# Mutating a minibinder against the Leptospira divalent ion tolerance protein

The target was the divalent ion tolerance protein from Leptospira.

Target sequence: MEFEIEYVTVYTTFPSKAEAKETAKILVTEKLAACANLIDQMESIYVWNEQLEETTEVVCLLKTTMEKSEPLIQRIRDLHSYDIPCIVGWPILKGNPSYLDWIRKSL

Starting minibinder: GELERYLRELLIALREEGREEMIEALREALERGDADAFYRAALLSGTSEELRALVKAIMRVLNKNDSEETYREVKREFFRVLEELQ

Co-folded model of the target and the binder:
Amino acid sequence: MEFEIEYVTVYTTFPSKAEAKETAKILVTEKLAACANLIDQMESIYVWNEQLEETTEVVCLLKTTMEKSEPLIQRIRDLHSYDIPCIVGWPILKGNPSYLDWIRKSL
Amino acid sequence: GELERYLRELLIALREEGREEMIEALREALERGDADAFYRAALLSGTSEELRALVKAIMRVLNKNDSEETYREVKREFFRVLEELQ
């Protein structure tokens, strides 16, 4: 059995709410994503330069189509303040049909 | 310092590209204390690799010390540079 992926959630994180919110507005206005969900106060724990880091970030979840996922990711790279930003795509395997249709029609 | 240098290079580049509307947007955002508007105008200013690098540098300063003192320093340096370029 073979499934084609038509919709993608792009996950990215930002160092501040201001950057996250204004970046998301640009992405939606440019029709690269149908919507963006922002979740503040996310704790990030990782090792950097051999030191354990703990920081607070903002999660940004962007809903788009497979076709727009590549230009969306590139636009986020262009706007993002990090040198190596977390930007990953998650395929949407199944969903509410009317919601998925809305995503496509919004782009 | 570094912040003043980044702001100076950004404003010079925007002026040379004839993007006075972006300079005005940055100025207005700082005058009314609208950090969201400042972030948006700065993000939209990055139309080339060099401009994006300058914008990212400024954003990193704002993000590391997301405080009123940092925002006041950005405002002070921005207007000082703007006057010097007139």

All structures and binding outcomes here were predicted from models of the complex, not measured.

## The contact face of helices 3 and 4

The first variant was D36A/Y39H/R40L/K56R. On binder helix 3, D36 and R40 had formed salt bridges with target K21 and E22, respectively, and Y39 had covered target A18, E19 and E22. On helix 4, K56 had hydrogen-bonded to the backbone of target R77. This binder was predicted to engage the target far less tightly than the starting design, which remained the current lead. No reliable pose emerged, so lost charge pairing was only a possible explanation.

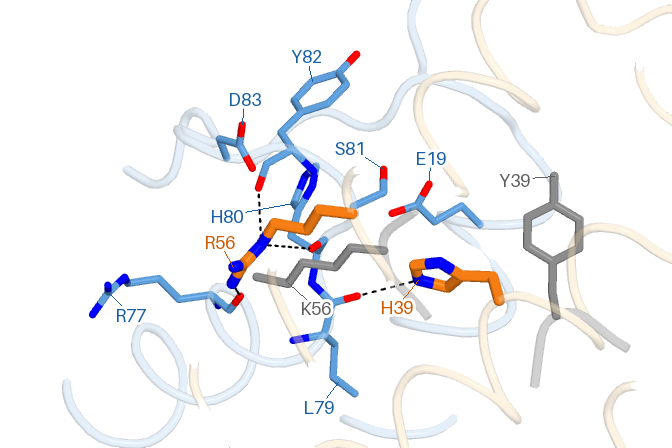
K56R and Y39H near target E19, R77 and L79 to D83, with old side chains gray, new ones orange and target residues blue. Each close-up shows one of several predicted models, with close polar atoms joined by dashes; some don't hold up in repeat predictions, and the text doesn't count them.

L44Y replaced a helix 3 leucine that rested against target I26. The mutation was predicted to be highly detrimental to binding and was dropped. The binder could not be placed with confidence, perhaps because the ring was too bulky for this spot.

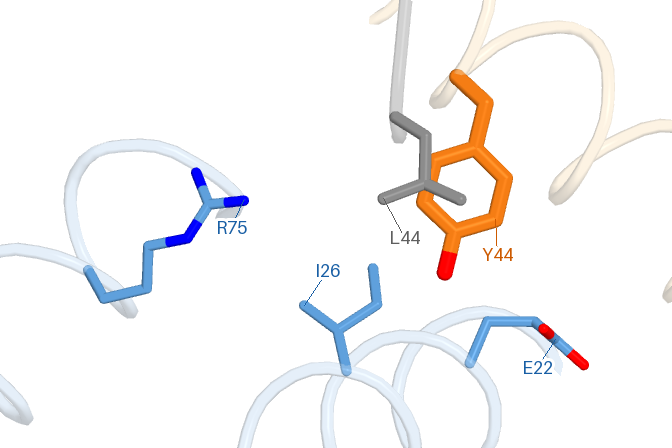
L44Y with target E22, I26 and R75.

M59I changed a helix 4 methionine that lay against target E19. The prediction was a better binder, and it became the current lead. Isoleucine kept that contact and added target S81, against which binder R60 now packed too. The stiffer, branched side chain may have fitted more snugly in this background.

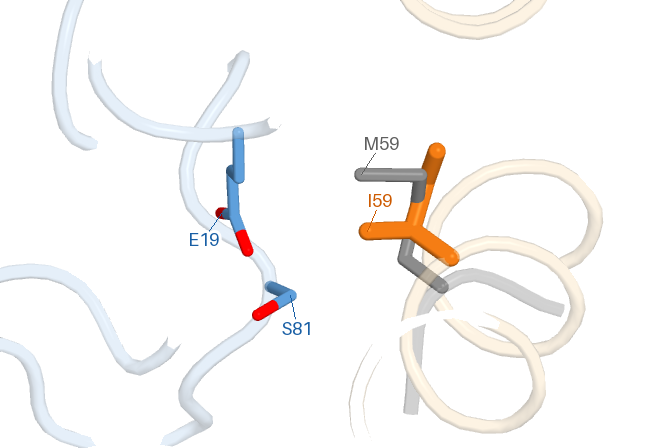
M59I with target E19 and S81.

Y39L/L43K/L44Q/R52Q altered Y39 and L44 along with L43, which touched target E22, I26 and L79, and R52, which had a salt bridge to target D78. The modelled grip loosened, and the current lead stayed. K43 gained a salt bridge to target E19 and hydrogen bonds to target T23 and the L79 backbone, but the bridges to target D78 and K21 disappeared. The new polar contacts may not have repaid those losses and the cost of putting a charge beside hydrophobic residues.

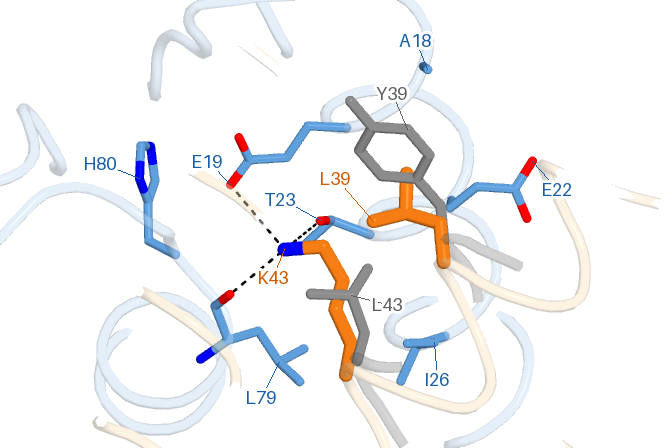
L43K and Y39L with target A18, E19, E22, T23, I26 and L79.

## Around the target's S16 to E22 stretch

Y39I/V81I replaced the tyrosine over target A18, E19 and E22, plus a helix 5 valine with no stable target contact. This binder was predicted to engage the target more tightly than the current lead and took its place. I39 touched only target E22, and I81 stayed off the interface. The contacts did not explain the gain, which could have come from either mutation.

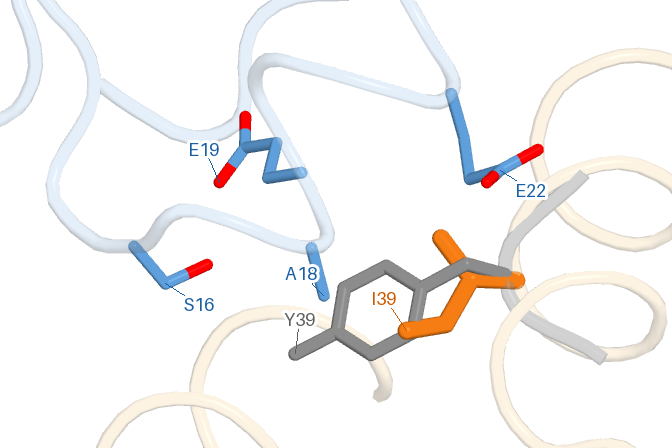
Y39I with target S16, A18, E19 and E22.

D66E lengthened a binder loop residue that had no lasting contact with the target. It was predicted to be roughly neutral for binding and was not kept. E66 just grazed target S16, probably too lightly to matter.

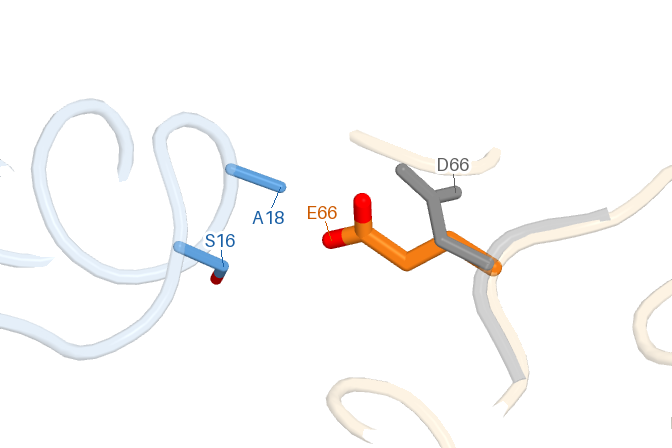
D66E with target S16 and A18.

I59M/R76D restored methionine where isoleucine touched target E19 and S81, and reversed a helix 5 charge outside the interface. It came out as a probably neutral change in predicted binding, so the current lead stood. M59 lost target S81, and binder L43 lost target L79. Either R76D compensated, or isoleucine's earlier advantage depended on the surrounding sequence.

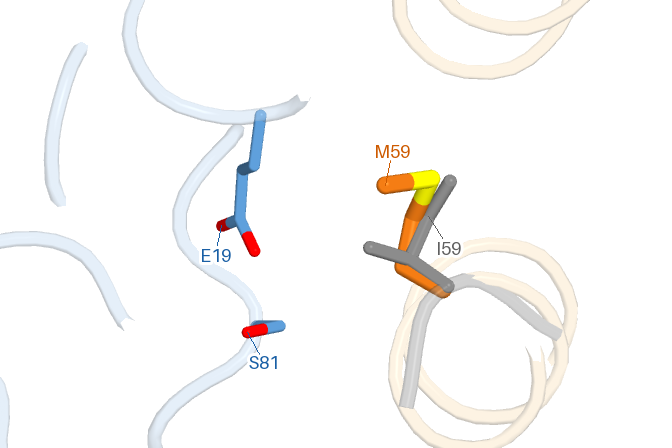
I59M with target E19 and S81.

In L11I/A35Y/D36G/E73A, only D36 had been in steady contact with the target. It sat against the like-charged target E22 and by now had no bridge to target K21. The predicted grip tightened, and this became the current lead. G36 only brushed E22, and the other new residues made no stable target contacts. Relief of charge repulsion was a plausible reason, although D36G was never tested alone.

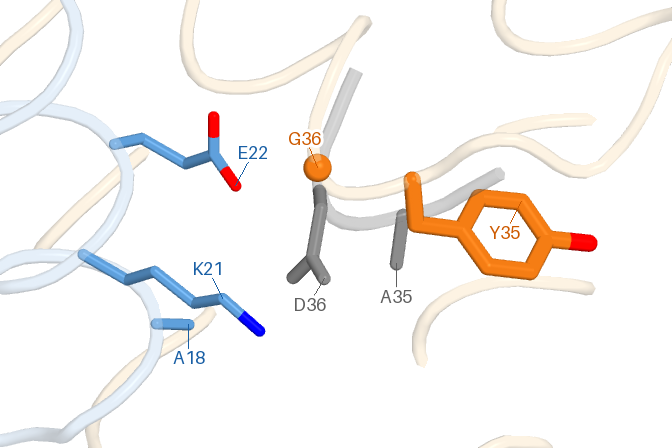
D36G and A35Y with target A18, K21 and E22.

R40L removed an arginine that lay across target E22, K25 and I26, pairing with E22 but also approaching the positive charge of K25. This binder was predicted to engage the target far less tightly than the current lead and was discarded. Leucine still touched E22 and I26 but gave up the salt bridge and the K25 contact. Arginine's charge and reach apparently outweighed any repulsion from that lysine.

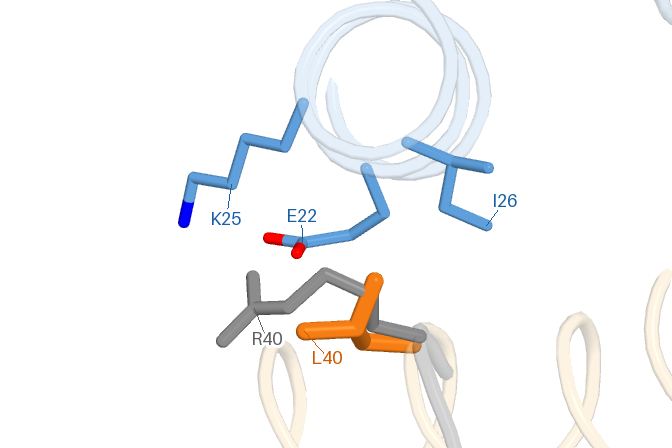
R40L with target E22, K25 and I26.

## The binder's loop and helix 5

D66E/E69A combined the loop mutation, at a residue now skimming target A18, with removal of a helix 5 charge outside the interface. The pair was predicted to be about neutral for binding and was left behind. E66 hydrogen-bonded to target S16, but an exposed bond like this competes with water and may have been worth little.

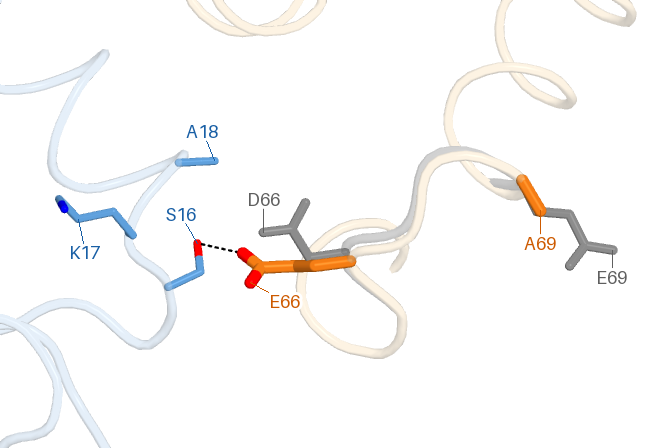
D66E and E69A with target S16, K17 and A18.

Y71K replaced a helix 5 tyrosine in glancing contact with target A18. The computed verdict was little or no change, and the current lead kept Y71. Lysine made no persistent target contact, suggesting that the original touch had contributed little.

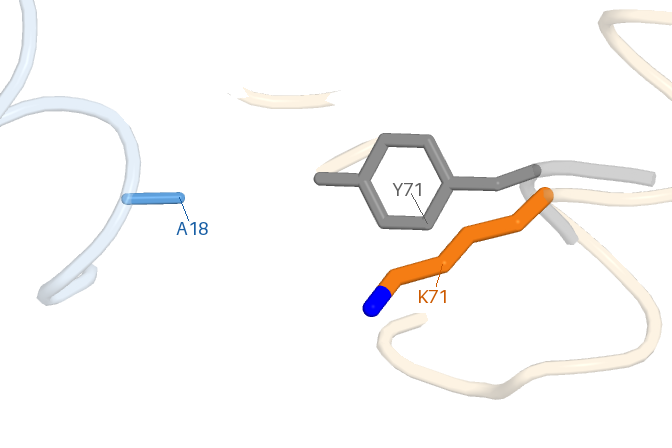
Y71K with target A18.

## The target's I26 patch and R77 to D83 segment

I39K/I59N/R60M/N63I changed both packing and polar positions. I39 had touched target E22, and I59 target E19 and S81. R60 had bonded to the target's S81 backbone and paired with its D83, while N63 had hydrogen-bonded to target S16 and E19. The modelled grip loosened sharply, and the variant was rejected. There was no dependable pose to inspect, but the methionine and isoleucine side chains could not have supplied those polar bonds.

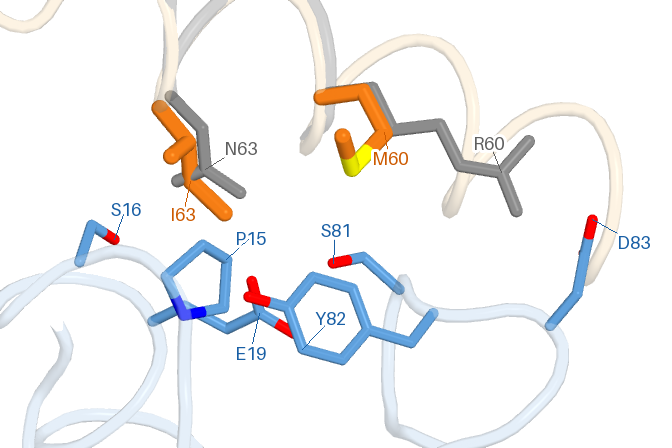
N63I and R60M overlaid on the earlier design's pose, with target S16, E19, S81 and D83.

L43I/R60A reshaped the leucine against target E22, I26 and L79 and truncated the arginine serving target S81 and D83. This binder was expected to engage the target less tightly than the current lead, which stayed. I43 lost E22, A60 had no stable contact, and binder K56 lost its backbone hydrogen bonds to target R77 and H80. R60 may have helped seat helix 4, though L43I could have shared the blame.

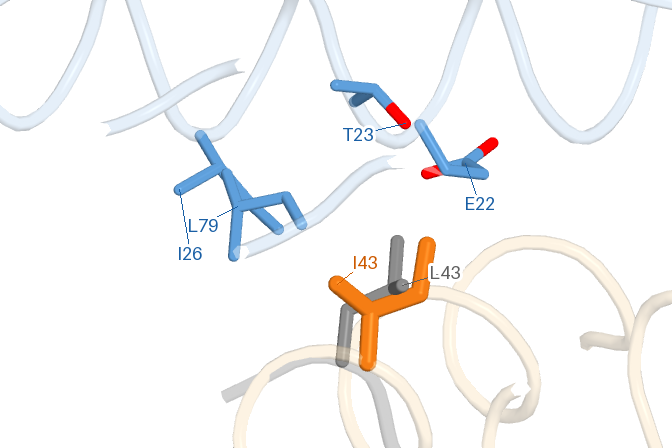
L43I with target E22, T23, I26 and L79.

R40L/L43M replaced two helix 3 residues that both touched target E22 and I26. It was predicted to be strongly detrimental to binding and was dropped. The E22 salt bridge vanished again, M43 traded target L79 for E19, and binder I59 lost target S81. Since R40L alone had carried a large penalty, methionine's own effect was unclear.

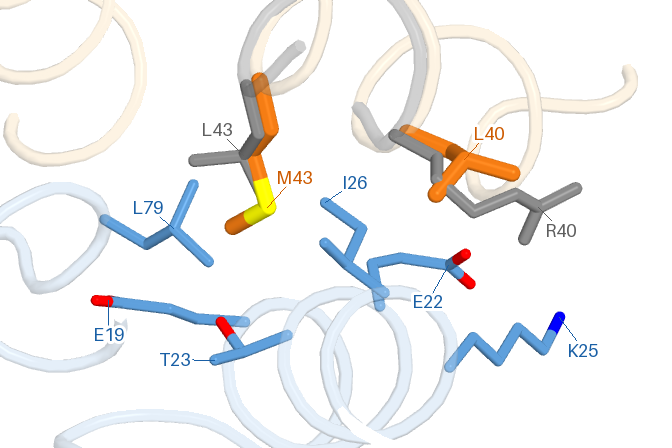
L43M and R40L with target E19, E22, K25, I26 and L79.

R52F swapped the helix 4 arginine lying against target D78 for an aromatic ring. The prediction was a worse binder, so R52 stayed. Phenylalanine still touched D78, but a positive side chain probably suited that acid better, even without a steady salt bridge. The earlier variant containing R52Q was consistent with this.

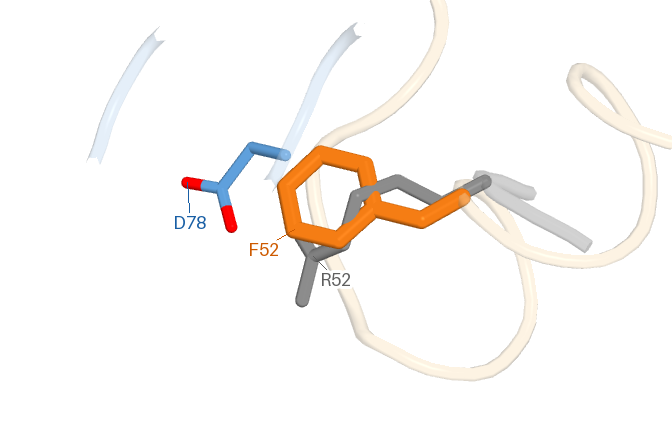
R52F with target D78.

I39F/L43F/R60Y/Y71E put rings at positions facing target E22, the I26/L79 patch and the S81/D83 loop, and an acid near target A18. The computed grip loosened greatly, and the current lead was unchanged. With no trustworthy pose, crowding along helix 3 and loss of the D83 salt bridge were only candidate explanations.

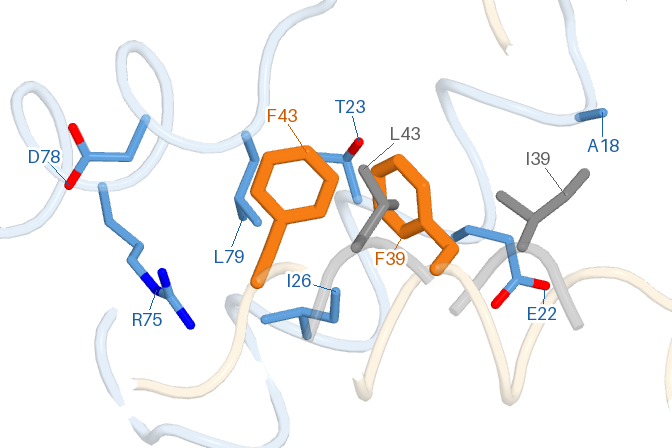
L43F and I39F with target A18, E22, T23, I26 and L79.

G36N/L44I/K56T/I59N changed G36 beside target E22, L44 on target I26, K56 on the backbone of target R77 and H80, and I59 on target E19 and S81. This binder was predicted to engage the target far less tightly than the current lead and was set aside. Its placement was uncertain. Threonine was probably too short to make lysine's bonds, but the mutations' effects could not be separated.

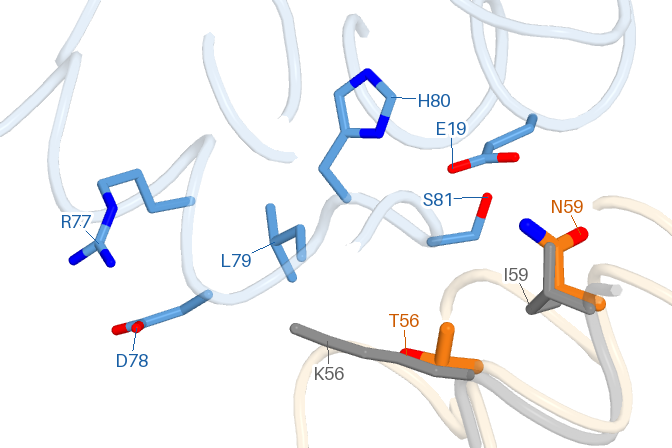
K56T and I59N overlaid on the earlier design's pose, with target E19, R77, H80 and S81.

L44P/R60E replaced the leucine on target I26 and the arginine paired with target D83. The combination was predicted to be severely detrimental to binding and was not kept. No convincing complex emerged. Proline could have distorted helix 3, and glutamate could have repelled D83.

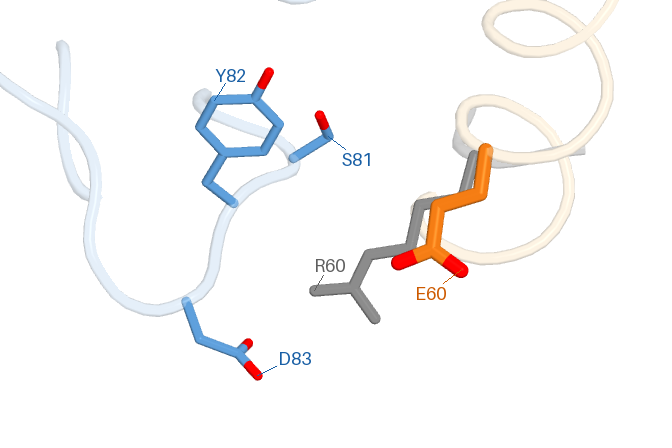
R60E with target S81, Y82 and D83.

## The whole interface

The best design came from the L11I/A35Y/D36G/E73A variant and also carried M59I and Y39I/V81I. It had a confidently modelled interface and was predicted to bind far better than the start.

Final sequence: GELERYLRELIIALREEGREEMIEALREALERGDYGAFIRAALLSGTSEELRALVKAIIRVLNKNDSEETYRAVKREFFRILEELQ

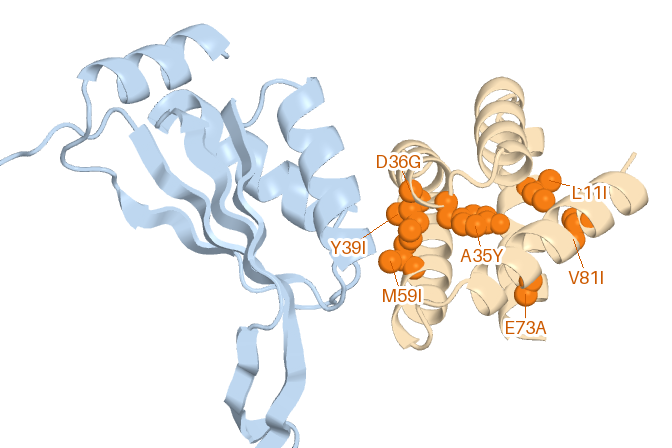
The final complex, with the target pale blue, the binder pale orange and side chains that differ from the start as orange spheres.

On binder helix 3, the predictions favored arginine at 40 to pair with target E22, leucines at 43 and 44 over the target's I26/L79 patch, and isoleucine at 39. Glycine at 36 may have helped by removing an acid beside E22. On helix 4, they favored positive side chains: R52 by target D78, K56 on the target's R77 and H80 backbone, and R60 on its S81 and D83. I59 supplied compact packing, and N63 hydrogen-bonded to target S16 and E19. Single mutations supported the choices at 40, 44, 52 and, less consistently, 59, while the rest relied on combined changes.

The predictions argued against removing those positive charges or putting rings, polar residues or proline in place of the leucines. Adjusting light contacts at binder positions 66 and 71 brought no expected benefit.